A phenylalanine lies among the charged and polar side chains of a mostly helical site on DnaJ homolog subfamily C member 12. The binder facing it is an antibody Fv, numbered sequentially along each chain. All structures and binding effects described here are computed, not measured at the bench.

Target sequence: MDAILNYRSEETEDYYTLLGCDELSSVEQILTEFKLRALECHPDKHPENSKAVETFQKLQKAKDILTNEESRARYDHWRRSQVSMPFQQWEALSDSVKMVGFSLG

Starting Fv: VH: QVQLVQSGAEVKKPGASVKVSCKASGYPLTVFDYEWVRQAPRQGLEWMGEISGSVGDTRLNQKFKDRVTMTRDTSTSTVYMELSSLRSEDTAVYYCARQSVTISMAYWGQGTLVTVSS VL: DIVMTQTPLSLSVTPGQPASISCRSSQSLDDSKLAASLYWYLHKPGQPPQLLIYEFSNRFSGVPDRFSGSGSGTDFTLKISRVEAEDVGVYYCMQDSETSETFGGGTKVEIK

Co-folded model of the target and the binder:
């Protein structure tokens, strides 16, 4: 049971789960799921709804990471490492340390 | 409500670089993806590439891959396109555009004329 | 890259008459691996391009219903049921796929 803290939901939320996809999903599947979810929160139709804008931002970030070959590979590496650090923090540390051949995991 | 305001016209010599800016309003830059398109005199529209406002990743037209750099600055809500090693055939109007959710290039900037001449 | 070929290169139309513009892709846009979509834009001199049709056949906000998009596979059509003076300009189809975006060469529409 994950009684996980709400303070980390955005940073620890799995991009695949957010889009209803998994690590085996094609870019086509990811884009399809993104479209379905994004149209429900459509920020340009709901300009005063900050939750719609926030939801779309999360979807867009997940889509952008998972539909780019290089960034997806980094994200999948982070997921497999099972480090409890949020992906963005882990990615920043990886760039700083430059540890060739070892993940920060 | 959506507004994309581009930097002013530029005159450059062959071999120089140009950096065109596009300031977005209405939403934080990190919400949407942005595109760059150009049109040379008496020519059609030509897609140059796309940058994610959210993560800064790019998708570039292979024609420009070695000469174009697209960046963004989230603190100023601005995307940039820099084209290096300019030639006379790079004389064009350069446009930025923003998606509307799943709709590519729904909103456009006013365009920036770049003239490359000796 | 997916090449988009437009015909005709130009149209001269009597006001009130229909116009039809053809766009053909070098690959089927129905291929699910491409995740492709098709758009139509109008570009008037001195103005930025404006979106008319997105995702094959949907009119963008504010676009008059005399504009309609249709087609599938490799063949796409923009129709203007009754051309008006304000419709003058160069029309572009554009495909947007996971790898790239490609415009057609354009079709100039004028009033005779």
């Amino acid at each position: 049971m994950d009684a996980i803290l709400n303070y980390r939901s955005e940073e620890t939320e799995d991009y695949y789960t957010l889009l209803g996809c998994d690590e085996l999903s094609s870019v086509e599947q990811i884009l399809t799921e993104f479209k379905l979810r994004a149209l429900e929160c459509h920020p340009d139709k709901h300009p005063e709804n900050s939750k719609a804008v926030e939801t779309f931002q999360k979807l867009q970030k997940a889509k952008d990471i998972l539909t780019n070959e290089e960034s997806r590979a980094r994200y999948d590496h982070w997921r497999r490492s099972q480090v409890s650090m949020p992906f963005q923090q882990w990615e920043a540390l990886s760039d700083s340390v430059k540890m060739v051949g070892f993940s920060l995991g | 409500q959506v507004q994309l305001v581009q930097s002013g016209a530029e005159v450059k010599k062959p071999g120089a670089s140009v950096k065109v800016s596009c300031k977005a309003s209405g939403y934080p830059l990190t919400v949407f993806d942005y595109e760059w398109v150009r049109q040379a005199p008496r020519q059609g529209l030509e897609w140059m590439g796309e940058i994610s406002g959210s993560v800064g990743d790019t998708r570039l037209n292979q024609k420009f891959k070695d000469r174009v750099t697209m960046t963004r600055d989230t603190s100023t809500s601005t995307v940039y396109m820099e084209l290096s090693s300019l030639r006379s055939e790079d004389t064009a109007v350069y446009y930025c555009a923003r998606q509307s959710v799943t709709i590519s290039m729904a909103y456009w900037g006013q365009g920036t004329l770049v003239t490359v001449s000796s | 890259d997916i090449v988009m070929t437009q015909t005709p290169l130009s149209l001269s139309v009597t006001p009130g008459q229909p116009a039809s513009i053809s766009c053909r892709s070098s690959q089927s846009l129905d291929d699910s691996k491409l995740a492709a979509s098709l758009y139509w834009y109008l570009h008037k001199p001195g103005q930025p391009p404006q979106l008319l049709i997105y995702e094959f056949s949907n009119r963008f906000s504010g676009v008059p219903d005399r504009f309609s998009g249709s087609g599938s596979g490799t063949d796409f059509t923009l129709k203007i049921s009754r051309v008006e003076a304000e419709d003058v300009g160069v029309y572009y189809c554009m495909q947007d796929s996971e790898t790239s975006e490609t415009f057609g060469g354009g079709t100039k529409v004028e009033i005779k």

## Heavy-chain D57->N/V101->G

Heavy-chain D57, in CDR-H2, grazes target D64 and N68, while V101, in CDR-H3, rests against target A38, L39, H42 and F56. With D57->N/V101->G applied, predicted binding is enhanced, and this mutant becomes the baseline.

The asparagine meets target N68 and hydrogen-bonds to S71 and the D64 backbone. The glycine makes little contact, but its neighbours gain contacts with target H42 and F34. Less charge repulsion and a closer-fitting loop may both help, though neither edit is tested alone.

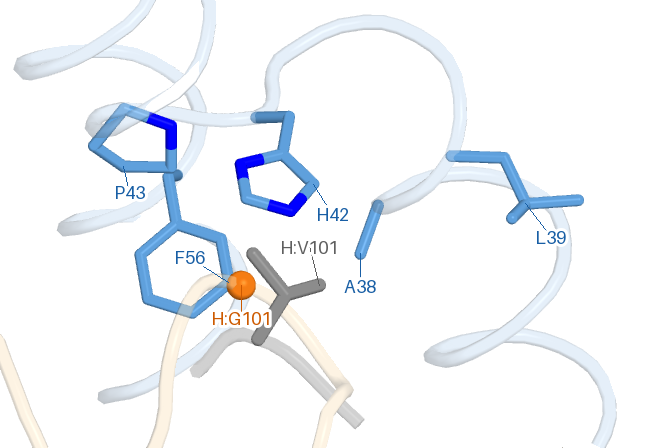
Heavy-chain V101->G beside target A38, H42 and F56, with the old residue gray, the new orange and the target blue. Dashes in these pictures mark polar contacts in a single prediction; the discussion ignores those that don't recur across predictions.

## Heavy-chain V31->A/light-chain D96->S

Heavy-chain V31, in CDR-H1, lies against target F56 and Q57; light-chain D96, in CDR-L3, has no consistent partner. The double mutant is predicted to be a far poorer binder than the baseline. No reliable binding geometry emerges. Alanine may cover target F56 too thinly, but either edit could be responsible.

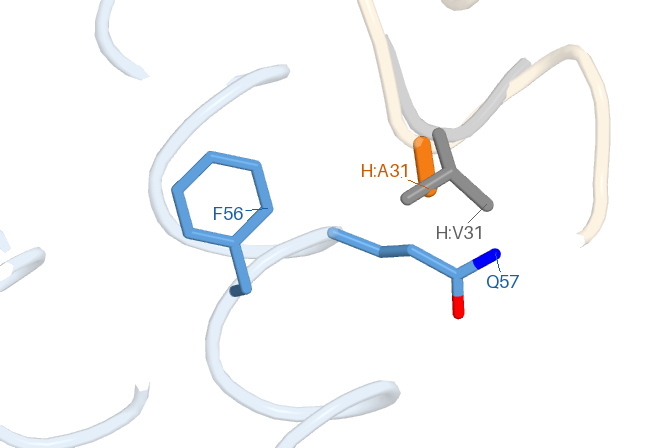
Heavy-chain V31->A beside target F56 and Q57.

## Heavy-chain S54->K

Heavy-chain S54, in CDR-H2, only brushes target K61 and D64. For S54->K, the computed result is a large loss relative to the baseline. The complex cannot be modelled confidently; a long cation may crowd the helix and repel target K61.

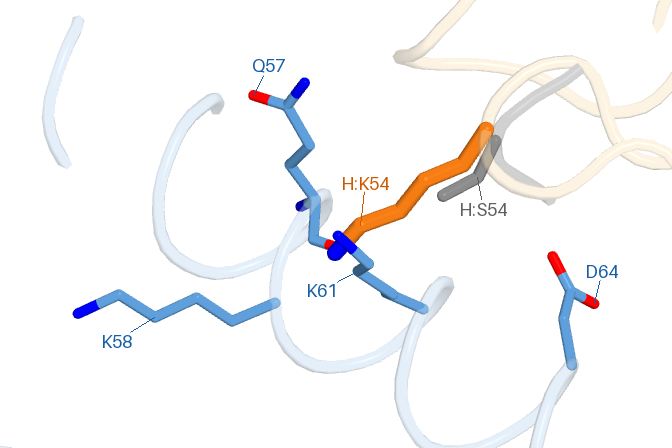
Heavy-chain S54->K overlaid on the baseline pose near target K61 and D64.

## Light-chain A35->S

Light-chain A35, in CDR-L1, touches target L31. A35->S leaves predicted binding essentially unaltered and is not kept. The serine makes a backbone hydrogen bond with target K35, and light-chain S32 bonds to target E28, perhaps an even trade for the nonpolar contact.

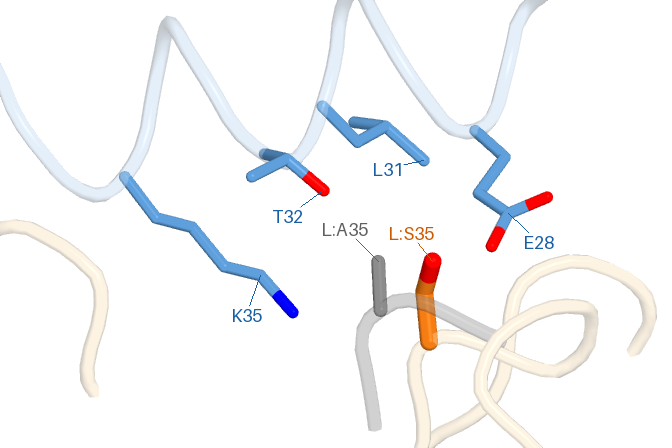
Light-chain A35->S beside target E28, L31 and K35.

## Heavy-chain G101->M

Heavy-chain G101 skims target H42, P43, D44 and F56. With G101->M applied, binding is expected to fall. Methionine reaches target P43 and F56, but heavy-chain Y27 and F32 lose their packing against that proline, as does heavy-chain S52 against target D64. Bulk here seems to displace other contacts.

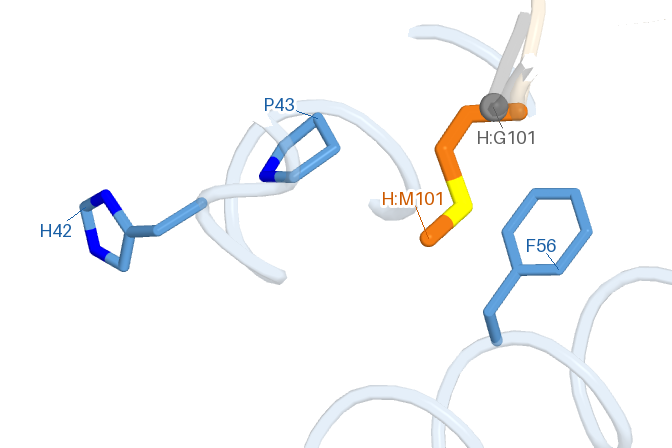
Heavy-chain G101->M beside target H42, P43 and F56.

## Heavy-chain S54->Y

This edit replaces the serine lightly touching target K61 and D64 with an aromatic residue. The mutant is modelled as a poorer binder than the baseline. Tyrosine leans on target K61, but accommodating its ring probably costs more than that contact returns.

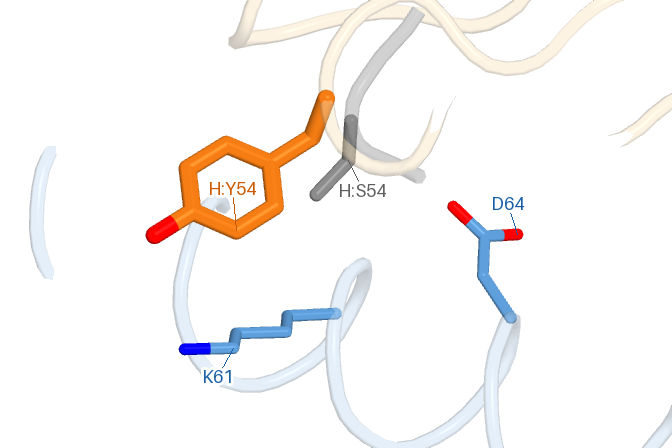
Heavy-chain S54->Y beside target K61 and D64.

## Heavy-chain S54->W

The same serine, bordering target K61 and D64, becomes tryptophan. The predicted result is a large loss against the baseline, with no dependable placement of the antibody. Lysine, tyrosine and tryptophan differ chemically but are all large, which suggests that space is limiting.

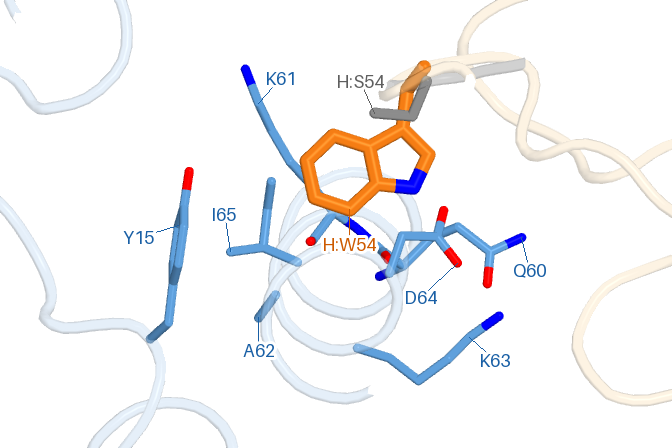
Heavy-chain S54->W overlaid on the baseline pose near target K61, D64 and I65.

## Heavy-chain Y107->R

Heavy-chain Y107, in CDR-H3, scarcely reaches target D44. Y107->R sharply reduces predicted binding and leaves the bound arrangement uncertain. So slight a contact does not explain the loss; the tyrosine may instead support its own loop.

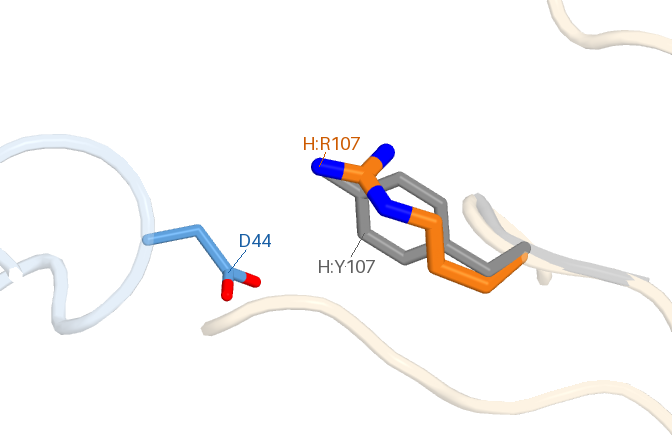
Heavy-chain Y107->R overlaid on the baseline pose near target D44.

## Light-chain E98->A

Light-chain E98, in CDR-L3, sits against target V27. With E98->A applied, computed binding improves, giving a new baseline. Alanine contacts target E28, while heavy-chain T30 loses its hydrogen bond to target Q57. The benefit plausibly comes from removing a negative charge near the target's glutamate.

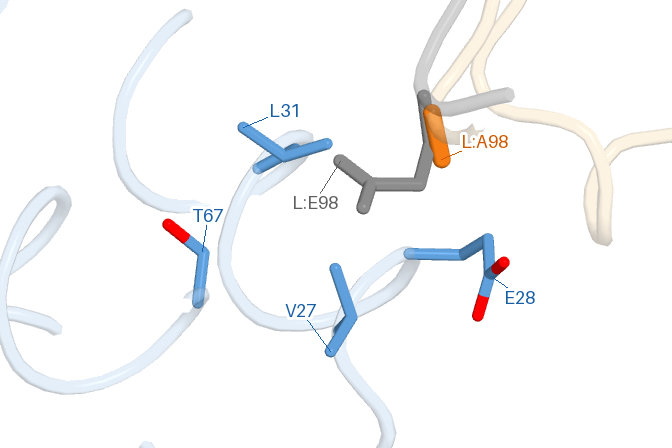
Light-chain E98->A beside target V27, E28 and L31.

## Heavy-chain D33->I/S54->K

Heavy-chain D33, in CDR-H1, forms a salt bridge with target K63 but lies near the like-charged D64; the serine borders target K61 and D64. This mutant is expected to bind far more poorly than the baseline and yields no trustworthy pose. S54->K is already damaging alone, so the isoleucine's effect is unknown.

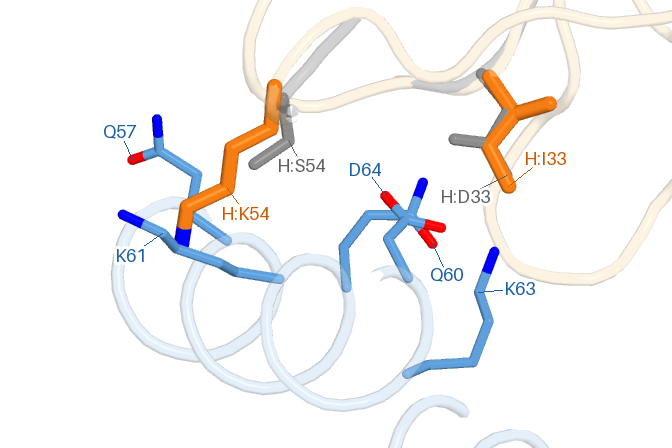
Heavy-chain D33->I/S54->K overlaid on the baseline pose near target K61, K63 and D64.

## Heavy-chain T30->H/D33->Y

In CDR-H1, heavy-chain T30 now only grazes target Q57, and heavy-chain D33 pairs with target K63. The modelled result of replacing both is a large loss relative to the baseline. The geometry is unresolved, but two larger side chains may overcrowd this face of the helix.

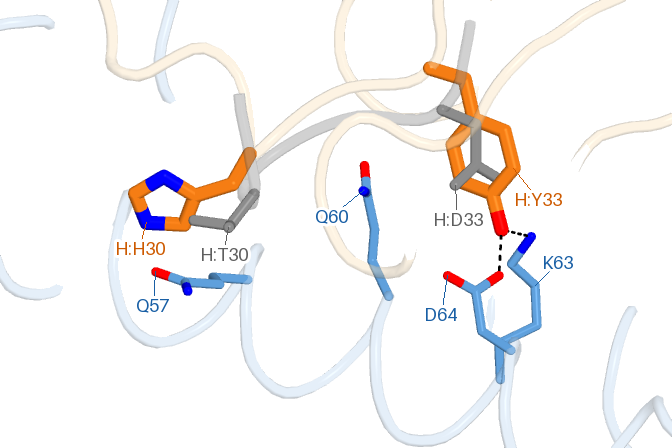
Heavy-chain T30->H/D33->Y beside target Q57, Q60, K63 and D64.

## Heavy-chain Q99->N

Heavy-chain Q99, in CDR-H3, hydrogen-bonds to target Q60. Q99->N reduces predicted binding. Shorter by one methylene, the amide apparently cannot reach its partner. Heavy-chain Y27 and D33 gain hydrogen bonds, but heavy-chain S52, N57 and T102 each give up a contact.

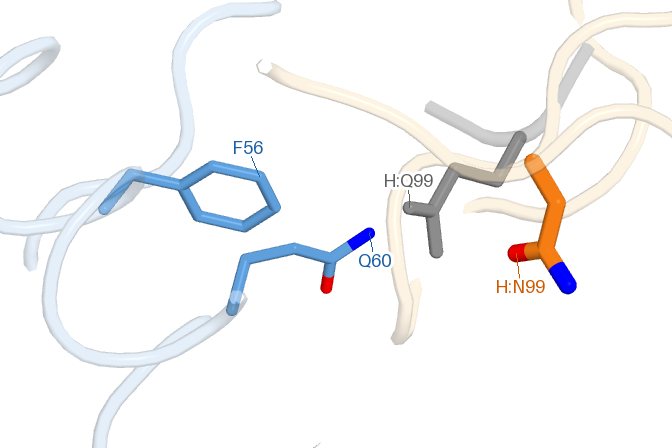
Heavy-chain Q99->N beside target F56 and Q60.

## Heavy-chain R98->E/Y107->F

Heavy-chain R98, in CDR-H3, forms a salt bridge with target D44, which heavy-chain Y107 brushes. With both edits applied, predicted binding is greatly reduced. Phenylalanine contacts target D44, but glutamate confronts it with a like charge, and heavy-chain Q99 and S100 lose their hydrogen bonds to target Q60 and D44. Charge reversal is the likelier cause, though it is not isolated.

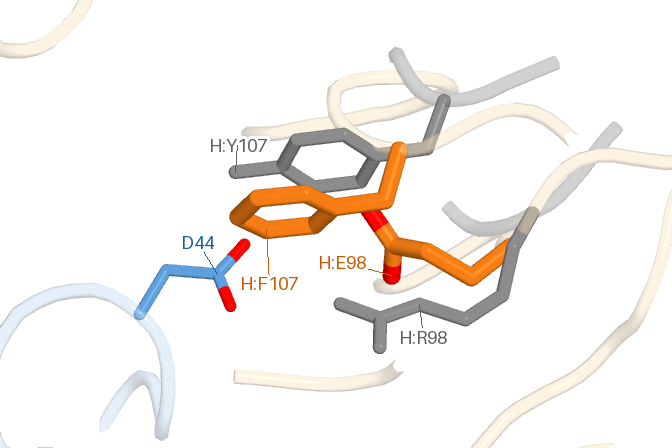
Heavy-chain R98->E/Y107->F beside target D44.

## Heavy-chain D33->N

Heavy-chain D33 faces both an opposite charge, target K63, and a like one, target D64. The D33->N mutant is predicted to be a better binder and becomes the baseline.

Asparagine gives up the salt bridge, rests on target Q60 and hydrogen-bonds to D64. Heavy-chain T30 regains its bond to target Q57 and heavy-chain V31 reaches target V53, although heavy-chain V55 leaves target K61. An amide can donate a hydrogen bond where a carboxylate cannot, so the edit probably turns repulsion into attraction without adding bulk.

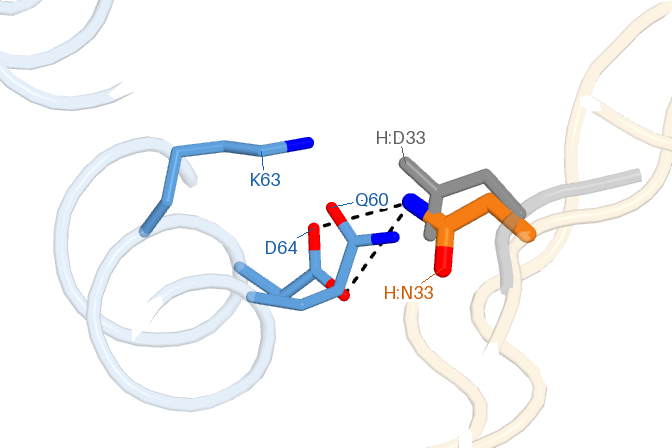
Heavy-chain D33->N beside target Q60, K63 and D64.

## Heavy-chain N57->G

Heavy-chain N57 engages target N68, S71 and the D64 backbone. For N57->G, the computed result is a loss against the baseline. Glycine holds none of these contacts, suggesting that asparagine contributes more than mere neutrality.

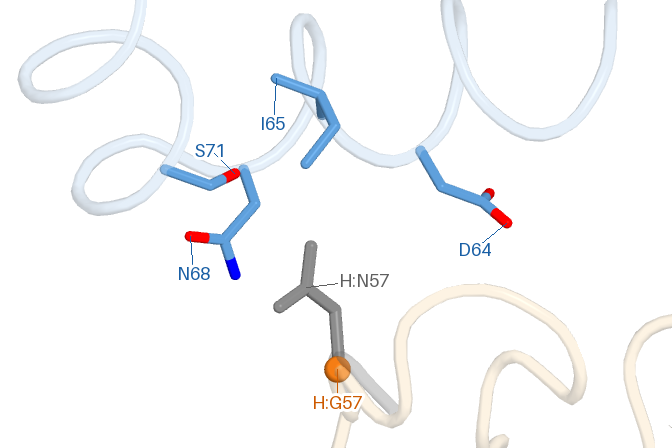
Heavy-chain N57->G beside target D64, N68 and S71.

## Heavy-chain N33->L/T102->Q

Heavy-chain N33 meets target Q60 and D64, while heavy-chain T102, in CDR-H3, lies against target F34 and K35. Together, the edits severely reduce expected binding, and no convincing complex results. Leucine's side chain cannot hydrogen-bond and glutamine may be too long, but their effects cannot be separated.

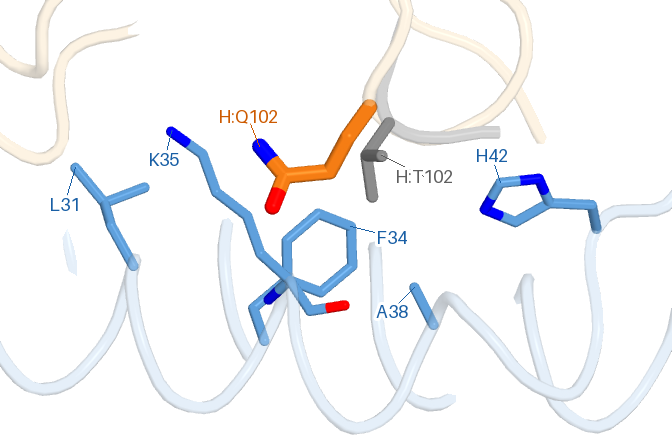
Heavy-chain T102->Q overlaid on the baseline pose near target F34 and K35.

## Heavy-chain V31->I

Heavy-chain V31 touches target V53 and F56. With V31->I applied, predicted binding is maintained, and valine stays. Isoleucine adds contact with target Q57, while heavy-chain Y27 and N33 lose packing against target V53 and Q60. These changes seem to cancel.

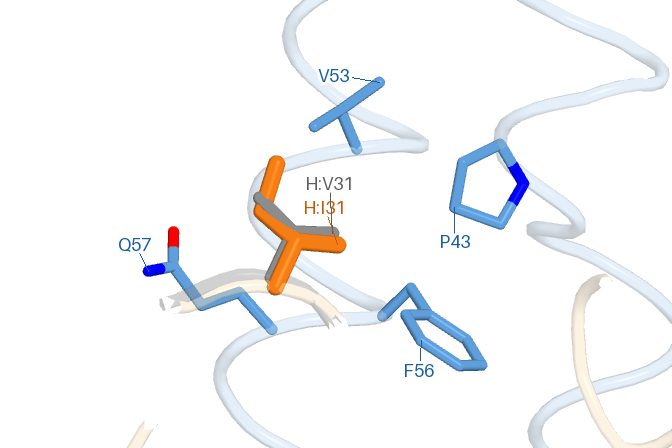
Heavy-chain V31->I beside target V53, F56 and Q57.

## Light-chain A98->V

Light-chain A98 rests on target E28. The A98->V mutant is modelled as on par with the baseline and is not carried forward. Valine spans target V27, E28 and L31, but light-chain A35 loses target L31 and heavy-chain N33 loses target Q60, so contact appears merely redistributed.

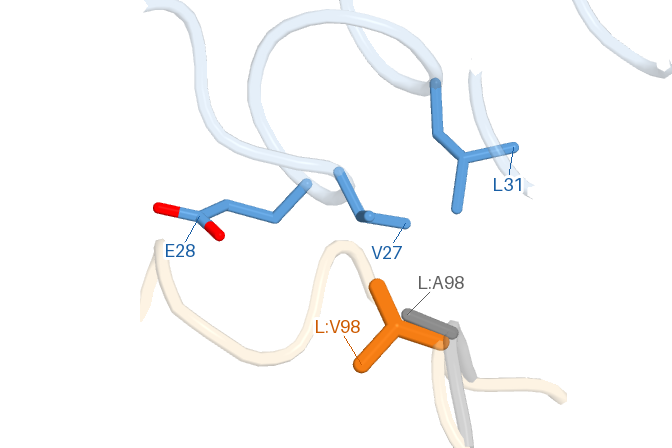
Light-chain A98->V beside target V27, E28 and L31.

## The design and its site

The best design carries heavy-chain D33->N/D57->N/V101->G and light-chain E98->A. It is predicted to bind far better than the start, with moderate confidence in the modelled interface.

Final Fv: VH: QVQLVQSGAEVKKPGASVKVSCKASGYPLTVFNYEWVRQAPRQGLEWMGEISGSVGNTRLNQKFKDRVTMTRDTSTSTVYMELSSLRSEDTAVYYCARQSGTISMAYWGQGTLVTVSS VL: DIVMTQTPLSLSVTPGQPASISCRSSQSLDDSKLAASLYWYLHKPGQPPQLLIYEFSNRFSGVPDRFSGSGSGTDFTLKISRVEAEDVGVYYCMQDSATSETFGGGTKVEIK

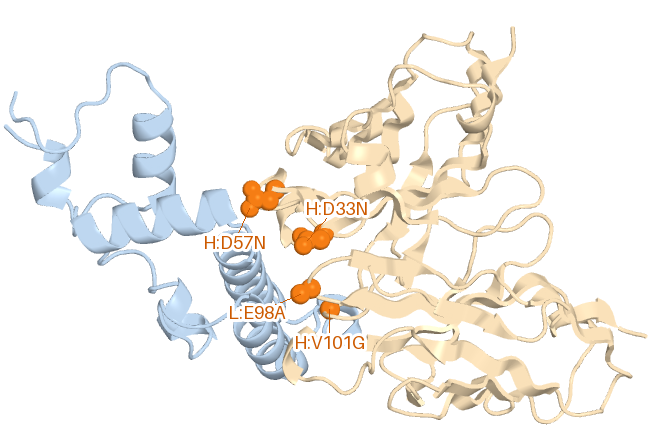
The final complex, with the target pale blue, the binder pale orange and side chains that differ from the start as orange spheres.

The predictions favor an interface carried mainly by the heavy chain. Its aromatic Y27 and F32, with valine or isoleucine at 31, cover the nonpolar patch of target P43, V53 and F56. Around that patch, heavy-chain R98 and S100 hold target D44, heavy-chain Q99 has the length to reach target Q60, and heavy-chain T102 meets target F34 and K35.

Near the target's D64 and E28, neutral residues are preferred: asparagines at heavy-chain 33 and 57, and alanine or valine at light-chain 98. Heavy-chain 54 and 101 fare best when small. The predictions argue against placing acid beside acid, shortening side chains that hydrogen-bond, and adding bulk that gains one contact at the expense of its neighbours.